The surface this binder covers is a patch of aromatic rings and charges on a SinR family protein from Prevotella, possibly one domain of it. Structures and outcomes alike are computed: the verdicts reflect how good each interface is predicted to be, and no experiment stands behind them.

Target sequence: MNKLFIISYDLNSIDKDYNGLYQAIKELAPNAWKHPLESLWCISVDENYTANMIFEKLKQAIDSDDRLFIVDITKADRQGWLARDFWSWIKEL

Starting binder, 90 residues: SFNLSKKDKKLLKKIKKLAKKMIKLIKKMFKLKKNGASFSEVLAVLKQARYYFRQATKLIMKIKNPEAKNETMFDIFDIYQAAMDILYAN

Predicted starting complex, target first:
């Protein structure tokens, strides 16, 4: 049974190329990611993942003044004003 | 399938024109990506689409019919999400 996580961030380095962060997120869930907000991804991963495991992997790709927040939302109450494509994807998980 | 005022119909026409501009830019993004353009180059085109997205959402908020407002907002969200998907795809 897969878990659903949100990954949210503030990226503060004006000149930094954050492609490494984006690739690290996609590598966690290469066929099961969505990017519904400018600063928020949603990924579906194996049930053995924890928020800390994801954090430790992504922390390597950010600077000390960046901020990162990760939440398991598998069984959370969820609502938002987002694209229908995102909600359809959520329902199929 | 809504009873729309003349004002709401005029708003929807303007929003459709903005949506077409966004779609044209999304096609440009896709072509750039396919041709090996850098992340920064594709992002620059997304920022142009974001401008039209913001104009569209402002007009949508003026729609009085609540069902038309919601459906149009979701349509615009879906279009902008396609741009985001292209930018971040491998």
């Amino acid at each position: 049974m897969n878990k659903l996580f949100i990954i949210s961030y503030d990226l503060n380095s004006i000149d930094k190329d954050y492609n490494g962060l984006y690739q690290a997120i996609k590598e966690l869930a290469p066929n099961a990611w969505k990017h519904p907000l400018e600063s928020l991804w949603c990924i579906s991963v194996d049930e053995n993942y924890t928020a800390n495991m994801i954090f430790e992997k992504l922390k390597q790709a950010i600077d000390s003044d960046d901020r990162l927040f990760i939440v398991d939302i598998t069984k959370a109450d969820r609502q938002g004003w987002l694209a229908r494509d995102f909600w359809s994807w959520i329902k199929e998980l | 399938s809504f009873n729309l005022s003349k004002k709401d119909k005029k708003l929807l026409k303007k929003i459709k024109k903005l949506a077409k501009k966004m779609i044209k830019l999304i096609k440009k993004m896709f072509k750039l990506k396919k041709n090996g353009a850098s992340f920064s180059e594709v992002l620059a085109v997304l920022k142009q689409a974001r401008y039209y997205f913001r104009q569209a959402t402002k007009l949508i908020m003026k729609i009085k019919n609540p069902e038309a407002k919601n459906e149009t907002m979701f349509d615009i969200f879906d279009i902008y999400q396609a741009a985001m998907d292209i930018l971040y795809a491998n």

On the target, loops supply Trp33, His35, Glu38, Trp81, Leu82 and Ala83; helices supply Tyr22, Lys26 and Arg84; a strand supplies Trp41. The binder answers mostly with helix 3. Its Glu71, Asp75 and Asp78 form salt bridges with target Arg84, Met73 and Phe77 cover target Trp81, and Tyr88 sits among target Tyr22, Trp33, His35 and Trp41. Helix 2 adds Phe39 against target Tyr22 and Arg50 in a salt bridge with target Glu38.

Each mutant below combines three swaps and is compared with the running best, which at first is the starting binder.

### Mutant 1: positions 39, 75 and 88

Problem: On helix 2, p.Phe39Tyr alters a ring resting on target Tyr22. On helix 3, p.Asp75Glu lengthens an acid paired with target Arg84, and p.Tyr88Gln replaces a ring touching target Tyr22, Trp33, His35 and Trp41, whose backbone also hydrogen-bonds to target Lys26. Can the site absorb all three?

Solution: The mutant is predicted to be damaging, and the running best stays. The model settles on no reliable placement, so new contacts cannot be read. Losing the aromatic ring at 88 may contribute, but the swaps are not separated.

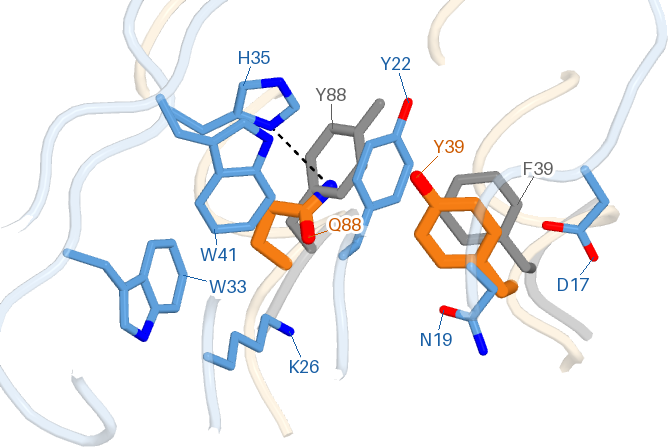
Binder swaps p.Tyr88Gln and p.Phe39Tyr near target Tyr22, Lys26, His35 and Trp41, with old side chains gray, new ones orange and target residues blue. In every panel, a dashed line is a polar contact in that particular model; the discussion ignores those that don't recur across predictions.

### Mutant 2: positions 39, 74 and 89

Problem: p.Phe39Tyr returns, now with p.Phe74Leu on helix 3, where the phenylalanine lies on target Arg84, and p.Ala89Leu in the end loop, where alanine only grazes target Lys26 and Trp33. What happens when 74 loses its ring?

Solution: Again the prediction is damaging, and nothing is carried forward. The complex has no dependable pose. Leucine cannot offer Arg84 an aromatic face, a possible part of the loss, though the other two swaps share suspicion.

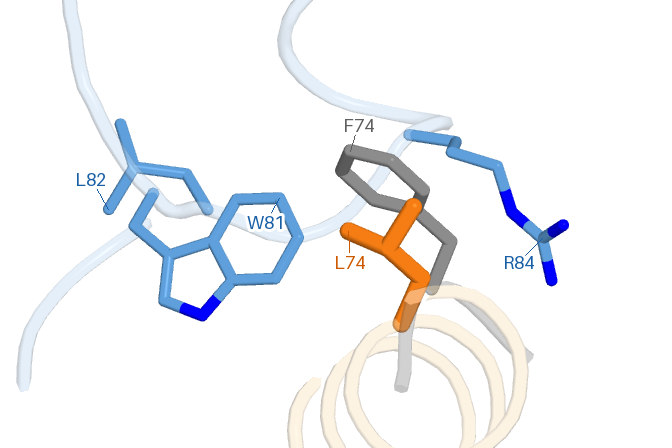
Binder swap p.Phe74Leu near target Trp81, Leu82 and Arg84.

### Mutant 3: positions 74, 80 and 89

Problem: All three swaps fall near the binder's end. p.Phe74Tyr keeps a ring over target Arg84 but adds a hydroxyl; p.Tyr80Phe removes the hydroxyl from a residue hydrogen-bonded to target Glu38; p.Ala89Gly trims a residue at the contact's edge. Does this exchange pay?

Solution: It is predicted to be advantageous, and all three swaps enter the running best. Tyr74 still lies on target Arg84, Phe80 now rests against target Glu38 without the hydrogen bond, and Gly89 remains marginal. Asp78 loses a hydrogen bond to the backbone of target Asp85, and Tyr88 no longer touches target Trp33. These contacts do not explain the gain.

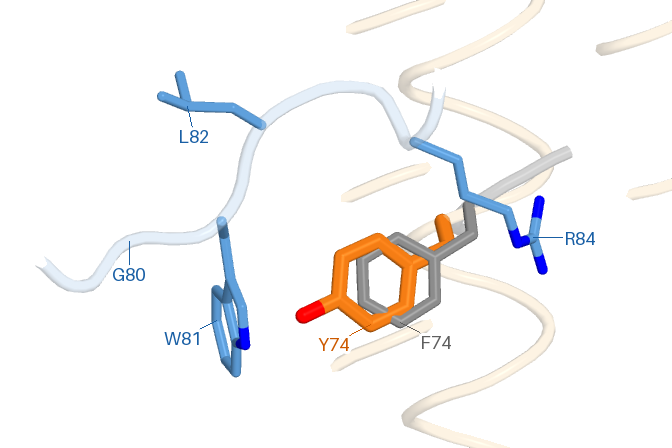
Binder swap p.Phe74Tyr near target Gly80, Trp81, Leu82 and Arg84.

### Mutant 4: positions 50, 80 and 88

Problem: p.Arg50Ile removes the helix 2 partner of target Glu38. p.Phe80Ile replaces the ring beside that same glutamate, and p.Tyr88Arg puts a long, charged chain where tyrosine meets target Tyr22, His35 and Trp41. Can these contacts be rebuilt?

Solution: The prediction is severely damaging; the running best is unchanged. No trustworthy arrangement emerges. Isoleucine cannot replace arginine's charge opposite Glu38, one plausible cost among three untested separately.

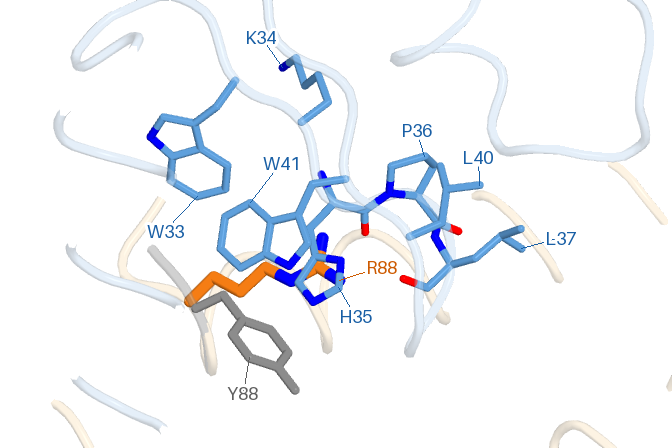
Binder swap p.Tyr88Arg, laid onto the earlier design's pose, near target Trp33, His35, Leu37 and Trp41.

### Mutant 5: positions 39, 61 and 88

Problem: p.Tyr88Arg is tried in new company: p.Phe39Met, which gives up the ring on target Tyr22, and p.Met61Gln, which makes a greasy helix 2 contact with target Trp81 polar. Does arginine at 88 fare differently here?

Solution: No; the mutant is predicted to be strongly damaging and is set aside. Its pose is too uncertain to show where the new side chains go. Polar glutamine probably suits Trp81 less well than methionine, but no single swap can be blamed.

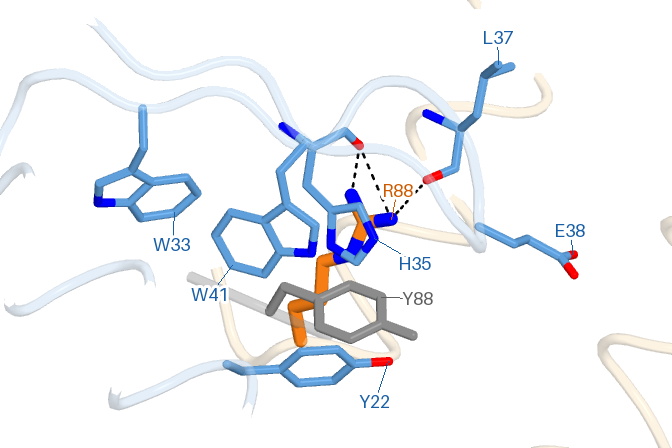
Binder swap p.Tyr88Arg near target Tyr22, Trp33, His35, Glu38 and Trp41.

### Mutant 6: positions 81, 84 and 88

Problem: Three neighbors on helix 3 change. Gln81 hydrogen-bonds to the backbone of target His35 and touches target Ala83; p.Gln81Ser shortens it. Met84 lies against target His35 and Glu38; p.Met84Tyr makes it aromatic. p.Tyr88Phe removes only a hydroxyl. Is keeping the ring at 88 enough?

Solution: Not in this combination, which is predicted to be heavily damaging. The running best holds, and the new interface cannot be resolved. Serine's shorter reach may cost the contact with His35, though this remains an inference.

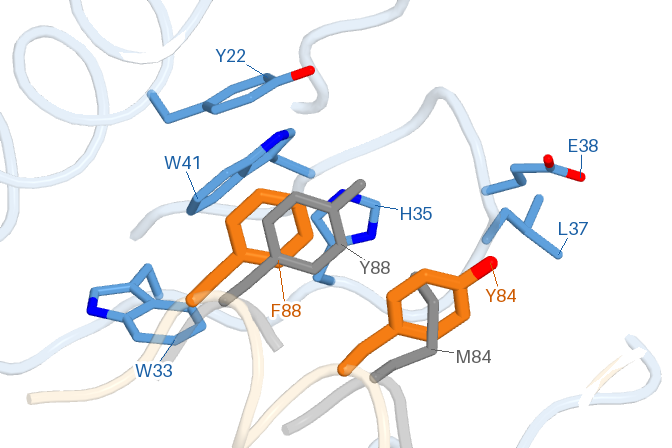
Binder swaps p.Tyr88Phe and p.Met84Tyr near target Tyr22, Trp33, His35, Glu38 and Trp41.

### Mutant 7: positions 46, 70 and 71

Problem: p.Leu46His sits on helix 2 at the fringe of target Glu38. On helix 3, p.Asn70Met alters a residue with no steady target contact, while p.Glu71Tyr removes an acid paired with target Arg84. How much does that acid matter?

Solution: The mutant is predicted to be damaging, so the running best remains. His46 still only skims Glu38, Met70 finds no lasting partner, and Tyr71 makes no steady contact. Tyr88 regains target Trp33. The lost salt bridge is the clearest change, since tyrosine lacks glutamate's negative charge.

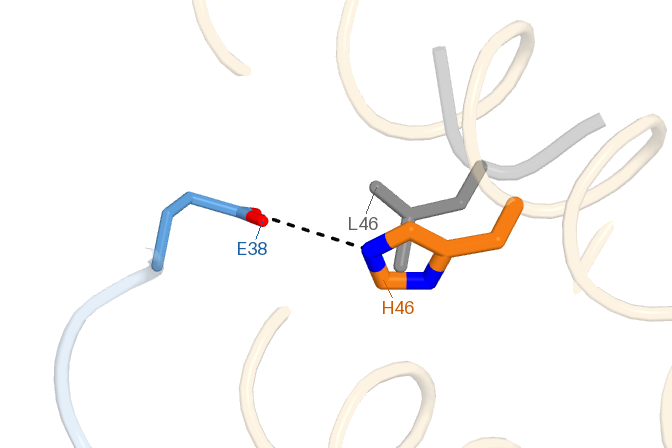
Binder swap p.Leu46His near target Glu38.

### Mutant 8: positions 71, 74 and 81

Problem: p.Glu71Leu removes a negative charge facing target Arg84, and p.Tyr74Asn removes the ring lying on it. p.Gln81Glu adds a charge where glutamine serves the backbone of target His35. Can the helix tolerate this reshuffling?

Solution: It is predicted to be badly damaging, and all three swaps are dropped. No stable picture of the contacts appears. Target Arg84 stands to lose both a charged and an aromatic partner, a likely but unisolated cause.

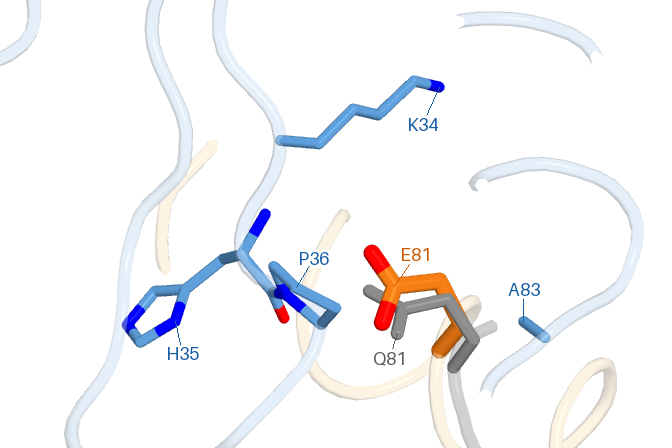
Binder swap p.Gln81Glu near target Lys34, His35, Pro36 and Ala83.

### Mutant 9: positions 74, 84 and 90

Problem: p.Tyr74Trp offers target Arg84 a larger ring. p.Met84His brings a polar ring to target His35 and Glu38, and p.Asn90Glu changes a loop residue hydrogen-bonded to target Lys26. Is a bigger aromatic at 74 useful?

Solution: This mutant is predicted to be greatly damaging, leaving the running best in place. The placement is unreliable, so tryptophan's own effect stays unknown. Histidine is less greasy than methionine, which may weaken the contact at 84.

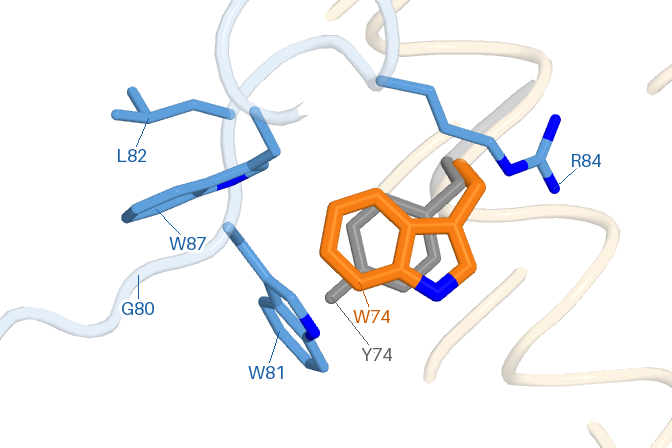
Binder swap p.Tyr74Trp near target Trp81, Leu82, Arg84 and Trp87.

### Mutant 10: positions 39, 75 and 80

Problem: p.Phe39Leu gives up the ring on target Tyr22, p.Asp75Asn neutralizes an acid paired with target Arg84, and p.Phe80Ala cuts back the ring beside target Glu38. Do smaller or neutral versions suffice?

Solution: Together they are predicted to be very damaging; none is kept. The model offers no firm binding arrangement. Asparagine cannot form Asp75's salt bridge, a reasonable contributor alongside the two lost rings.

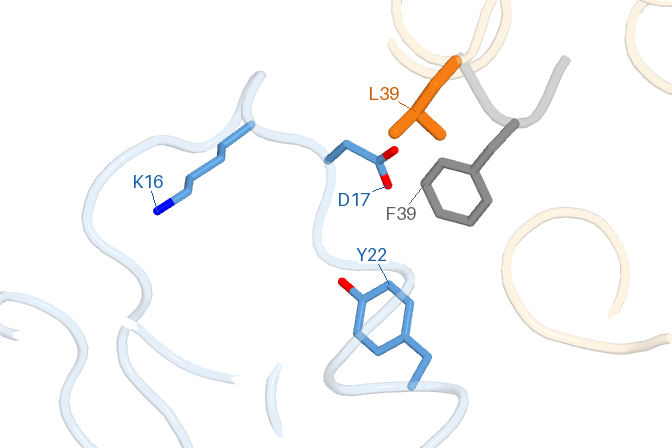
Binder swap p.Phe39Leu near target Lys16, Asp17 and Tyr22.

### Mutant 11: positions 3, 71 and 74

Problem: p.Asn3Lys lies in a loop away from the target. p.Glu71Leu again removes a salt bridge to target Arg84, while p.Tyr74Phe drops a hydroxyl but keeps the ring there. Does the interface need both features?

Solution: The mutant is predicted to be tolerated, about level with the running best, which is retained. Lys3 and Leu71 make no steady contact; Phe74 still covers Arg84. Asp75 and Asp78 may supply enough negative charge to make up for Glu71 in this setting.

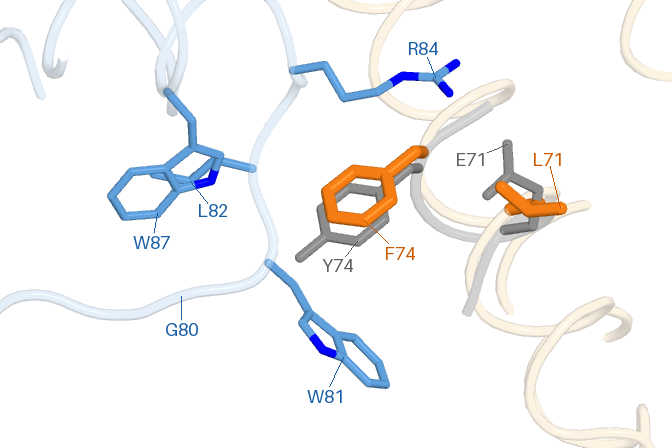
Binder swaps p.Tyr74Phe and p.Glu71Leu near target Trp81, Leu82, Arg84 and Trp87.

### Mutant 12: positions 50, 74 and 80

Problem: p.Tyr74Phe comes back, joined by p.Arg50Gly, which erases the salt bridge to target Glu38, and p.Phe80Met, which swaps the ring beside that glutamate for a flexible chain. What does Glu38 require?

Solution: The prediction is damaging, and the running best stands. Phe74 keeps its place on target Arg84, but Gly50 and Met80 have no steady contacts. Because Phe74 was tolerated in the previous mutant, the loss of both Glu38 partners is the likelier reason.

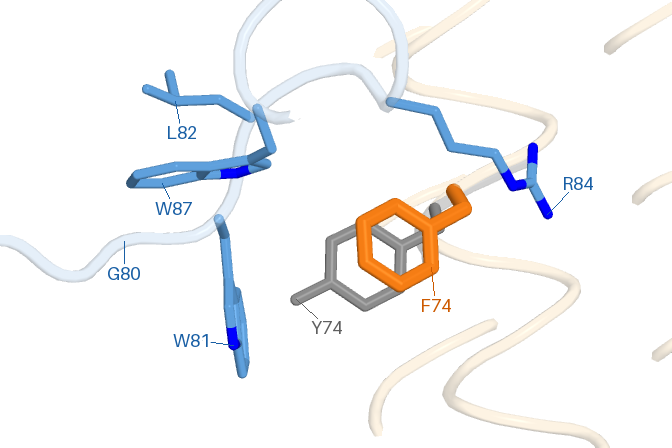
Binder swap p.Tyr74Phe near target Gly80, Trp81, Arg84 and Trp87.

### Mutant 13: positions 74, 81 and 84

Problem: p.Tyr74Asp trades the ring on target Arg84 for an acid. p.Gln81Glu charges the residue bonded to the backbone of target His35, and p.Met84Ile puts a branched chain against target His35 and Glu38. Could another acid help hold Arg84?

Solution: The combination is predicted to be profoundly damaging and is not adopted. Its contacts cannot be trusted. Opposite charge alone may not replace the ring at 74, but changes at 81 and 84 cloud the test.

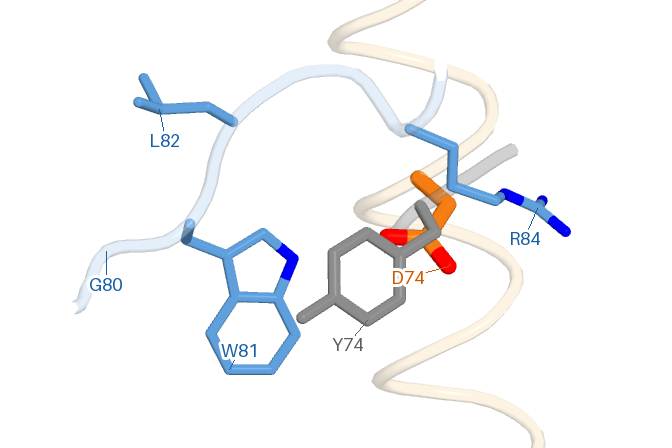
Binder swap p.Tyr74Asp near target Gly80, Trp81, Leu82 and Arg84.

### Mutant 14: positions 70, 81 and 90

Problem: p.Asn70His changes a residue without a steady partner. p.Gln81Phe replaces the side chain that bonds to the backbone of target His35, and p.Asn90Gln lengthens the loop residue bonded to target Lys26. Can a greasy ring serve at 81?

Solution: The mutant is predicted to be sharply damaging, and the running best continues. No convincing pose is found. Phenylalanine cannot make Gln81's side-chain hydrogen bond, a plausible though unproven reason.

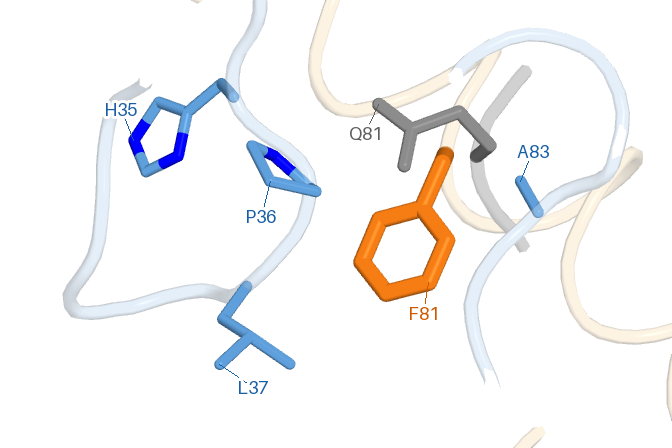
Binder swap p.Gln81Phe near target His35, Pro36, Leu37 and Ala83.

### Mutant 15: positions 71, 78 and 84

Problem: p.Glu71His removes one acid facing target Arg84, and p.Asp78Lys reverses another that also hydrogen-bonds to Arg84's backbone. p.Met84Tyr returns beside target His35 and Glu38. What if the charge at 78 is flipped?

Solution: The set is predicted to be hugely damaging and goes no further. The model cannot place it securely. Lysine would bring positive charge toward positive Arg84, so repulsion is a likely factor.

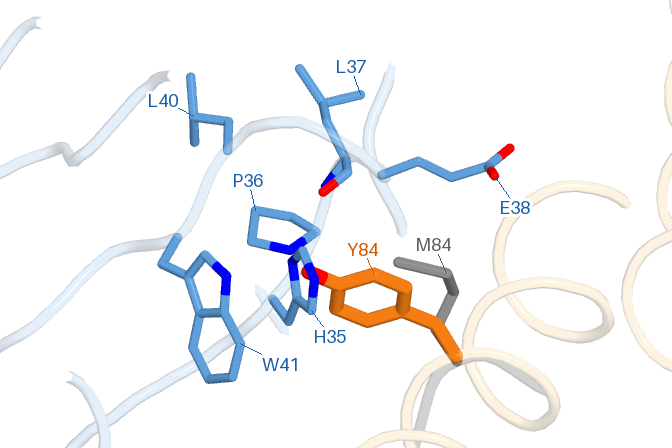
Binder swap p.Met84Tyr, laid onto the earlier design's pose, near target His35, Leu37, Glu38 and Trp41.

### Mutant 16: positions 2, 30 and 77

Problem: p.Phe2Tyr in the opening loop and p.Phe30Tyr on helix 1 alter residues without steady target contacts. On helix 3, p.Phe77Leu shrinks a residue lying against target Trp81 and Leu82. Does this contact need a ring?

Solution: The mutant is predicted to be hugely advantageous, and all three swaps join the running best. Leu77 still covers Trp81 and Leu82, while Tyr2 and Tyr30 stay off the target. Nearby, Asn70 gains a hydrogen bond to Trp81, and Tyr74 now touches Trp81 too. Smaller leucine may leave room for these neighbors, but the swaps' shares are unknown.

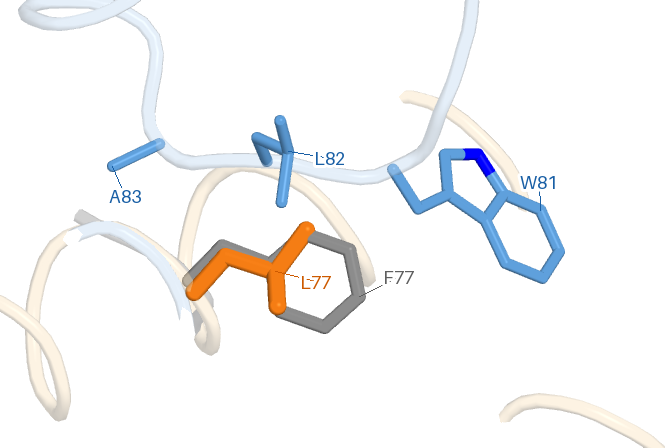
Binder swap p.Phe77Leu near target Trp81, Leu82 and Ala83.

### Mutant 17: positions 74, 84 and 88

Problem: p.Tyr74Val removes a ring touching target Trp81 and Arg84. p.Met84Asn makes the contact with target His35 and Glu38 polar, and p.Tyr88Gln returns where tyrosine meets target Tyr22, His35 and Trp41. Can new polar contacts compensate?

Solution: They do not: the prediction is deeply damaging, and the running best is kept. Val74 retains Arg84 but loses Trp81. Asn84 hydrogen-bonds to the backbone of His35, while Gln88 keeps Tyr22, His35 and the backbone bond to Lys26 but loses Trp41. Phe39 also gains target Asp17. The likely cost is lost aromatic and greasy contact.

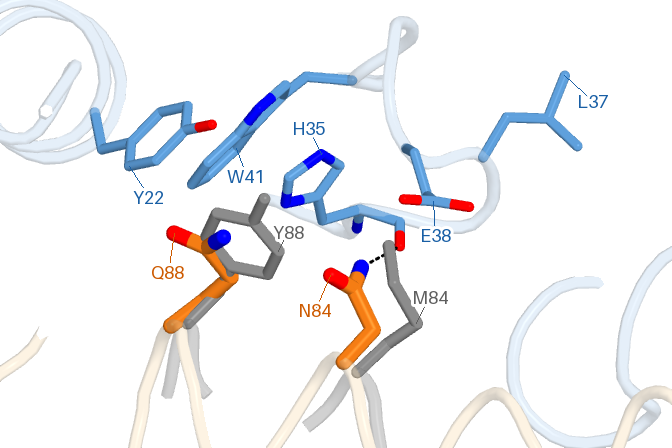
Binder swaps p.Tyr88Gln and p.Met84Asn near target Tyr22, His35, Glu38 and Trp41.

### The overall best and what this target wants

The overall best is the running best formed by mutant 16, predicted to be far better than the starting binder.

Final binder: SYNLSKKDKKLLKKIKKLAKKMIKLIKKMYKLKKNGASFSEVLAVLKQARYYFRQATKLIMKIKNPEAKNETMYDILDIFQAAMDILYGN

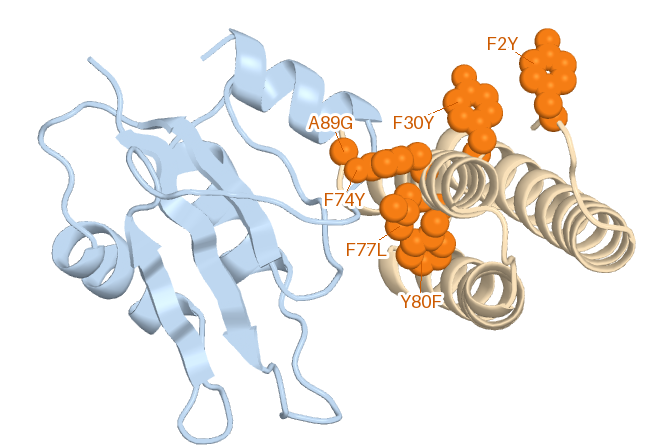
The whole final complex, with the target pale blue, the binder pale orange and the side chains that differ from the start shown as orange spheres.

The predictions favor a helix 3 that surrounds target Arg84 with acids and an aromatic ring. Asp75 and Asp78 are best left as aspartates; Glu71 seems more negotiable, since leucine was tolerated there once. At 74, tyrosine or phenylalanine is the safer choice.

Target Trp81 favors greasy neighbors: Met61, Met73 and Leu77, with Asn70 adding a hydrogen bond. Around target His35 and Glu38, the predictions favor keeping Gln81, Met84, Phe80 and the positive charge of Arg50. At the far edge, Phe39 and Tyr88 are the aromatic residues to preserve; even Tyr88Phe appeared only in a damaging mutant.

What to avoid is losing charge partners, reversing the acid at 78, or placing polar or charged chains where rings and methionines do the covering. Most swaps came in threes, so these are leanings about positions, not proven effects of single residues.